User: A loop tyrosine, met by side chains from two binder helices, marks this site on the YTH domain of human YTH domain-containing family protein 3.

The target sequence: GRVFIIKSYSEDDIHRSIKYSIWCSTEHGNKRLDAAYRSLNGKGPLYLLFSVNGSGHFCGVAEMKSVVDYNAYAGVWSQDKWKGKFEVKWIFVKDVPNNQLRHIRLENNDNKPVTNSRDTQEVPLEKAKQVLKII

The starting minibinder, 67 residues long: MTEKEKKLIIKHLEKNAEYYIKNPSELDDFFESILEDEDDLSDEEKLRIYEEGWKRVVKKYRKKKKN

The two are predicted to dock like this:
């Protein structure tokens, strides 16, 4: 499978994602996730590790369940600018402090801690296993 | 970037000012994420937004410490 970090500064959008089983990233983020989802060709999970900017913790894990529909407007977000949507299945909601994860570094992000990721940062598989063991 | 977006960003920064002062690299991550789709903004405009964001964080943090 593949694993990506999702960052949002809106806790309300996290709650709406849980309620409606959908998500939407930036245009560039949607393209990155869509390409990754399609590359798996239905053969493995694509997990999304959610963290709210400024919270100091990760808050949950979801699985991406569809390709991106670039023409869709979910209409549920805190801002009107979010175009497109894809389906997610939330697996669990749990706050995990960044200090429990900061030692895990991402070779594809200049060896920065996983906690210093921007939205849609991919987590290399061996590092993703470490993160998921802790969460 | 709309005025509504700017207000939401400022509100977020002020709410979390102490966190960002203690974790400045995470503010860098925040701005990298929110400016990614701002293709119409020049690098100079993006830098001004970043610098103004930092000024708001520092200003709010100093008010908090005085009170």
């Amino acid at each position: 499978g593949r694993v990506f970090i999702i960052k949002s500064y809106s806790e309300d959008d996290i709650h709406r994602s849980i309620k409606y089983s959908i998500w939407c990233s930036t245009e560039h983020g949607n393209k990155r996730l869509d390409a990754a989802y399609r590359s798996l060709n239905g053969k493995g999970p694509l997990y999304l590790l959610f963290s709210v900017n400024g919270s100091g913790h990760f808050c949950g894990v979801a699985e991406m369940k569809s390709v991106v529909d670039y023409n869709a407007y979910a209409g549920v977000w805190s801002q009107d600018k979010w175009k497109g949507k894809f389906e997610v299945k939330w697996i669990f909601v749990k706050d995990v402090p960044n200090n429990q994860l900061r030692h895990i570094r991402l070779e594809n992000n200049d060896n920065k801690p996983v906690t210093n990721s921007r939205d849609t940062q991919e987590v290399p598989l061996e590092k993703a296993k470490q993160v998921l063991k802790i969460i | 970037m709309t005025e509504k977006e700017k207000k939401l960003i400022i509100k977020h920064l002020e709410k979390n000012a102490e966190y960002y002062i203690k974790n400045p690299s995470e503010l860098d991550d925040f701005f990298e994420s929110i400016l990614e789709d701002e293709d119409d903004l020049s690098d100079e405009e993006k830098l001004r937004i970043y610098e103004e964001g930092w000024k708001r964080v520092v200003k709010k943090y100093r008010k908090k410490k005085k009170n």

How do they fit together?

Expert: The structures and every shift in binding described here come from computation, not measurement. The tyrosine is the target's Tyr9, touched by binder His12, Phe30 and Ile34. Binder helix 1 also runs past target Gln79, Lys81 and Gly54, while helix 2 and the following loop reach the target stretches from Asn116 to Asp119 and from Thr26 to His28.

User: What does L8Q+D29N+L47E do?

Expert: Binder Leu8 rests against target Gln79, binder Asp29 hydrogen-bonds to target Asn116, and Leu47, in helix 3, has no steady target contact. The modelled interface improves, making this mutant the working design. Gln8 now hydrogen-bonds to Gln79, and Asn29 keeps the Asn116 bond while touching target Ser117 and Arg118. Glu47 finds no partner, and binder Asn16 and Tyr20 ease away from target Gly54. Better polar pairing may explain the gain, but no single substitution can be credited.

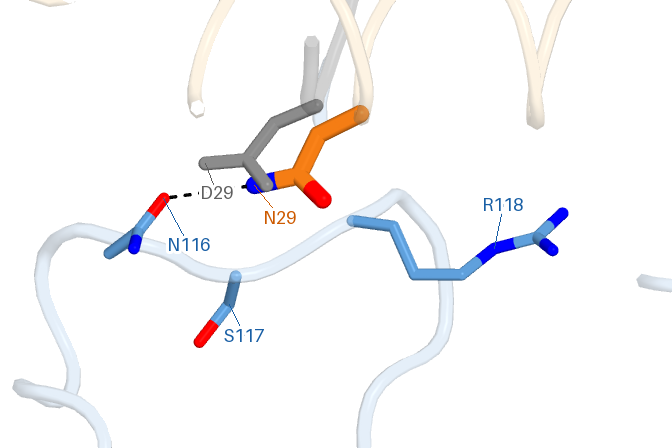
D29N beside target Asn116, Ser117 and Arg118, with the old side chain gray, the new one orange and target residues blue. Only one of the repeated predictions is pictured each time, with dashes for its possible hydrogen bonds; the discussion ignores those that don't recur across predictions.

User: What about Q8E?

Expert: Gln8, in helix 1, hydrogen-bonds to target Gln79. With glutamate there, the modelled interface holds about level, and Gln8 stays. Glu8 touches Gln79 without the bond, while binder Glu36 gains a backbone hydrogen bond with target His28. Small gains and losses may cancel.

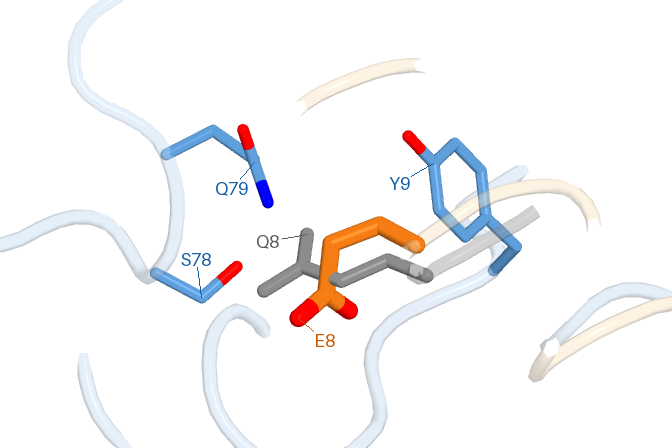
Q8E with target Tyr9, Ser78 and Gln79.

User: And E5L, one helical turn earlier?

Expert: Binder Glu5 lies against target Gln79 and forms a salt bridge with target Lys81. The modelled interface is essentially unchanged, so the substitution is not kept. Leu5 only grazes target Tyr9 and Gln79, and binder Gln8 loses its bond to Gln79. However, binder Thr2 reaches Lys81, and binder Lys4 engages target Ser78 and Asp80, which may compensate.

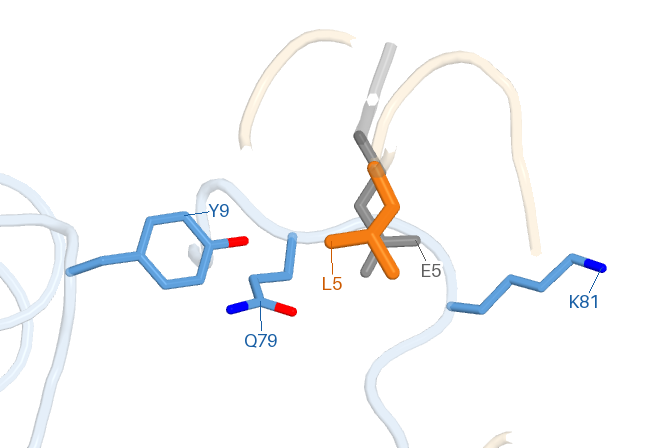
E5L with target Tyr9, Gln79 and Lys81.

User: How does I34M fare?

Expert: Ile34, in helix 2, sits against target Tyr9. Methionine improves the modelled interface and joins the working design. It touches the same tyrosine, and binder Gln8 settles more closely against target Gln79. A flexible, unbranched side chain probably fits the aromatic ring better, though the contacts change little.

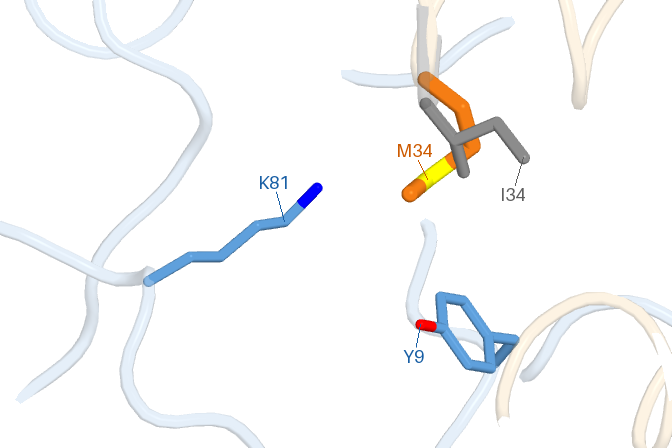
I34M with target Tyr9 and Lys81.

User: What happens with K4H+M34F+D37N?

Expert: Binder Lys4 forms a salt bridge with target Asp80, and Met34 leans on target Tyr9. Asp37, in the loop after helix 2, touches target Thr26 and hydrogen-bonds to the backbone of Glu27 and His28, as well as to the His28 side chain. The modelled interface deteriorates sharply, and the mutant is dropped. No reliable arrangement of the complex emerges, so there are no new contacts to interpret. Asparagine may accept those hydrogen bonds less well, but a lost salt bridge or a bulky phenylalanine could also be responsible.

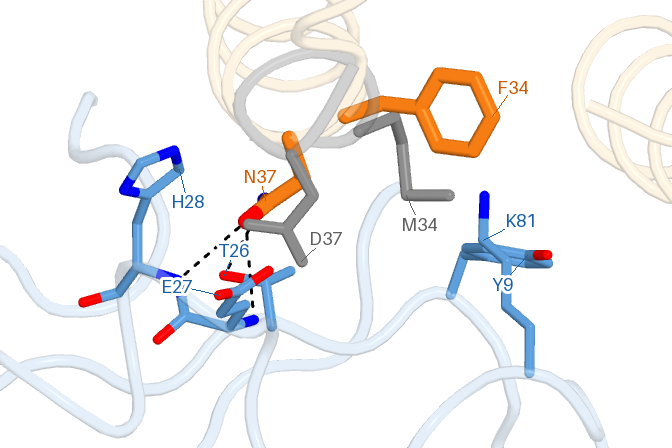
D37N and M34F with target Tyr9, Thr26, Glu27, His28 and Lys81.

User: What does E5L do now that Met34 is present?

Expert: Binder Glu5 still touches target Gln79 and pairs with Lys81. This time the modelled interface deteriorates, so Glu5 remains. Leu5 makes no lasting contact, and binder Gln8 trades its bonds to target Ser78 and Gln79 for one to Tyr9. Binder Lys4 again settles against target Asp80, but the other compensating contacts do not appear, which may be why losing the salt bridge costs more here.

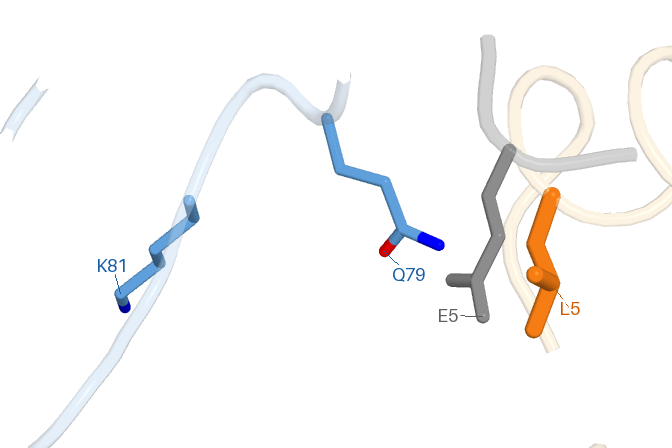
E5L with target Gln79 and Lys81.

User: And E32M?

Expert: Glu32, in helix 2, lies along target Arg118 and forms a salt bridge with it. The substitution makes the modelled interface deteriorate and is set aside. Met32 still touches the arginine but cannot pair with its charge, the likely cost. Binder Ser33 also loses its hydrogen bond to Arg118.

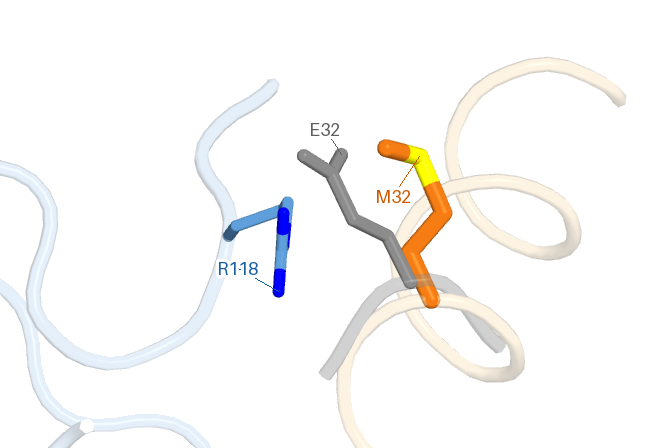
E32M with target Arg118.

User: What comes of N29Q+E32W+S33D, all in helix 2?

Expert: Binder Asn29 hydrogen-bonds to target Asn116, Glu32 pairs with target Arg118, and Ser33 bonds to that arginine and the backbone of target Asp119. The modelled interface deteriorates, leaving the working design as it is. All three new side chains touch Arg118, and Asp33 takes over the salt bridge, but neither Gln29 nor binder Ser25 bonds to Asn116. Losing that hold may outweigh the new contacts, although the substitutions cannot be judged separately.

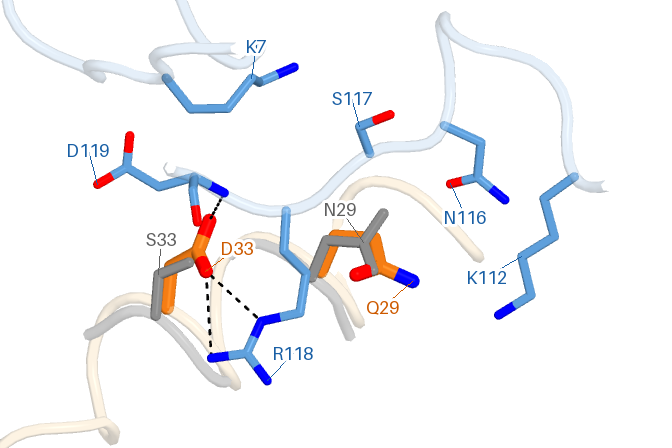
S33D and N29Q with target residues including Asn116, Ser117, Arg118 and Asp119.

User: What about Y20N?

Expert: Tyr20, in helix 1, only brushes target Asn53 and Gly54. The modelled interface deteriorates severely, and the tyrosine is retained. The mutant cannot be placed on the target with confidence, which such light contacts do not explain. Perhaps the ring supports the binder's own helices.

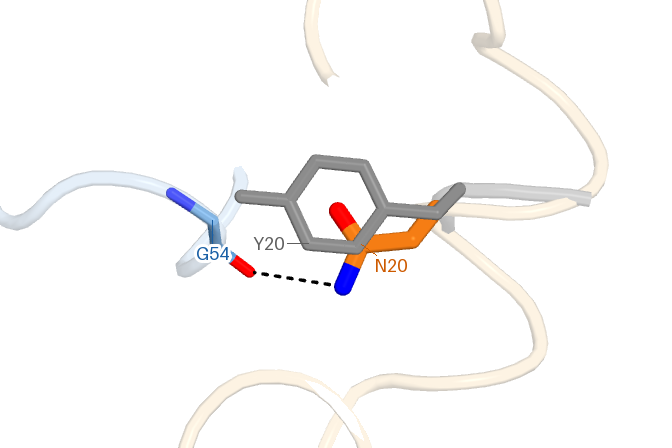
Y20N near target Gly54, with the earlier binder superposed on the mutant's pose.

User: How does S33T turn out?

Expert: Binder Ser33 hydrogen-bonds to target Arg118 and the backbone of Asp119. Here the modelled interface improves, and Thr33 is carried forward. It keeps the Arg118 bond and rests against Asp119 in place of bonding to its backbone, while binder Asn29 loses touch with target Ser117. Threonine preserves the hydroxyl and adds a methyl group, which plausibly fills a little space.

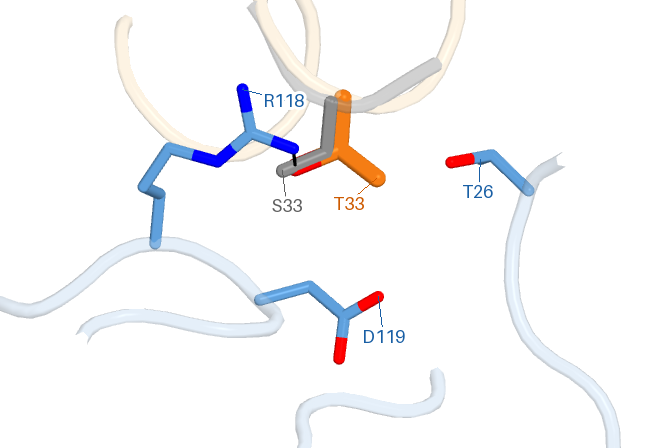
S33T with target Thr26, Arg118 and Asp119.

User: And E32M next to that threonine?

Expert: Binder Glu32 still holds its salt bridge with target Arg118. Once again the modelled interface deteriorates, so the glutamate stays. Met32 scarcely reaches the arginine. Binder Met34 gains contacts with target Lys81 and Trp82, but binder Glu5 loses its salt bridge and Gln8 its hydrogen bond. The same outcome in two backgrounds suggests that the charge at position 32 matters.

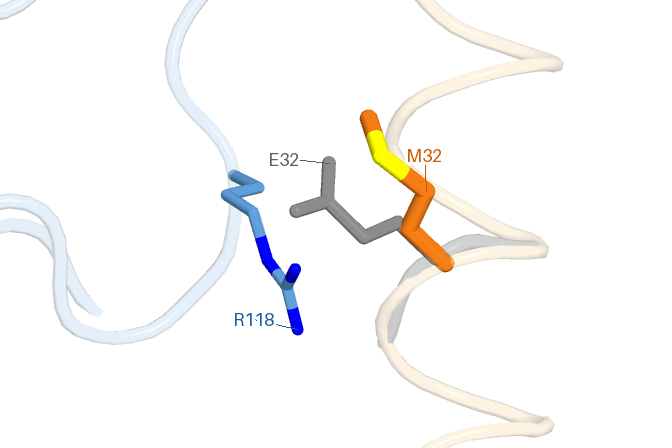
E32M beside target Arg118.

User: What does R56D do?

Expert: Arg56, in binder helix 3, has no steady contact with the target. Reversing its charge makes the modelled interface deteriorate, and the mutant is discarded. Asp56 has no target partner either, and the scattered shifts elsewhere do not explain the result. An effect on the binder's fold is possible, since aspartate suits helices poorly.

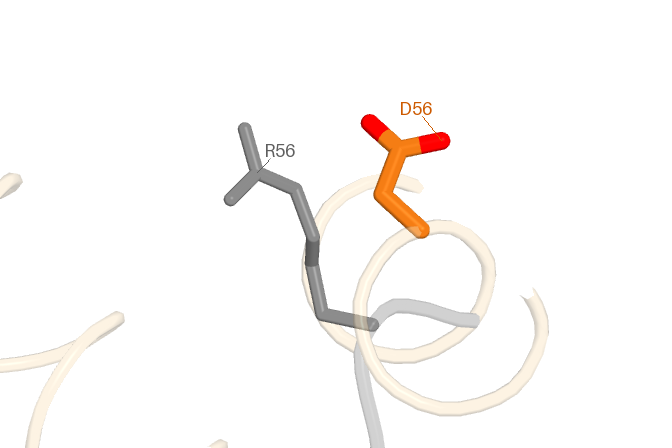
R56D, with no target residue close enough to be drawn.

User: What about D37Y?

Expert: Binder Asp37 hydrogen-bonds to target His28 and the backbone of Glu27 and His28, while sitting near the like charge of Glu27. The modelled interface deteriorates greatly, and Asp37 is kept. The mutant has no dependable docking position. A small carboxylate probably suits these backbone amides well enough to outweigh any repulsion, and a bulky ring cannot reproduce that fit.

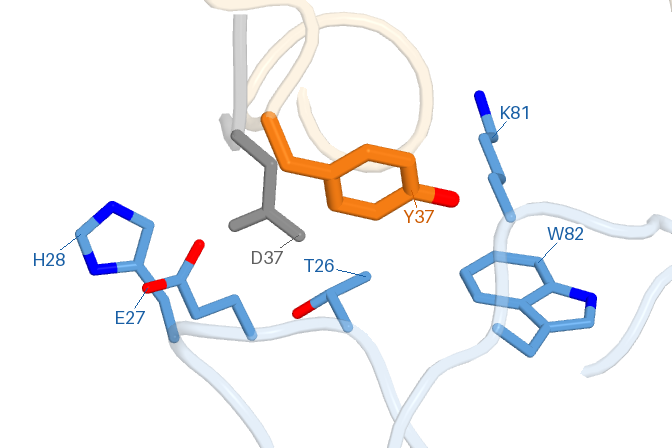
D37Y with target Thr26, Glu27, His28, Lys81 and Trp82.

User: And E5W+Q8L+F30N?

Expert: Binder Glu5 pairs with target Lys81, Gln8 bonds to target Gln79, and Phe30, in helix 2, lies against target Tyr9 and Asn53. A large deterioration of the modelled interface follows, and none of these substitutions is kept. Trp5 touches Gln79 and Lys81 without a salt bridge, Leu8 hardly meets the target, and Asn30 touches and hydrogen-bonds to Tyr9 and Asn53. The new bonds apparently cannot replace the aromatic ring and the lost polar pairs, though each substitution's share is unknown.

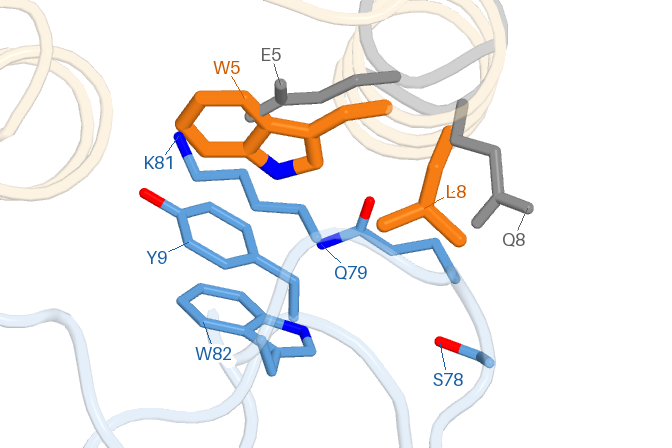
E5W and Q8L with target Tyr9, Ser78, Gln79, Lys81 and Trp82.

User: Which design comes out best overall?

Expert: It carries L8Q+D29N+S33T+I34M+L47E. Its modelled interface is greatly improved over the start and is predicted with confidence.

Its sequence: MTEKEKKQIIKHLEKNAEYYIKNPSELDNFFETMLEDEDDLSDEEKERIYEEGWKRVVKKYRKKKKN

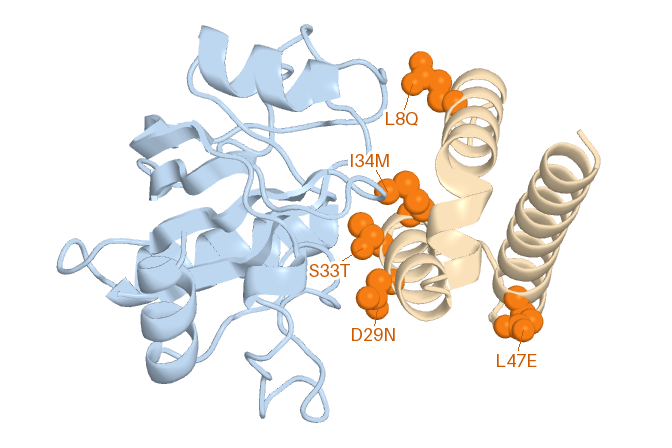
The whole final complex, with the target pale blue, the binder pale orange and side chains that differ from the start as orange spheres.

User: So what does this target want from a binder?

Expert: The predictions favor surrounding target Tyr9 with binder His12, Phe30 and a flexible methionine at position 34. They favor acidic binder side chains at several points: Asp37 against the backbone of target Glu27 and His28, Glu32 against target Arg118 and, depending on the background, Glu5 against target Lys81. Binder Glu36 also pairs with target Arg32 and Arg118, though, like His12, it is never varied. Threonine is preferred over serine at binder position 33. The amides Gln8 and Asn29 hydrogen-bond to target Gln79 and Asn116, but their benefit is not isolated, and Glu8 does about as well.

The predictions argue against replacing those acids with hydrophobic or aromatic side chains, above all at Asp37. They also favor keeping binder Tyr20 and Arg56, so a position with little or no target contact should not be assumed free to change.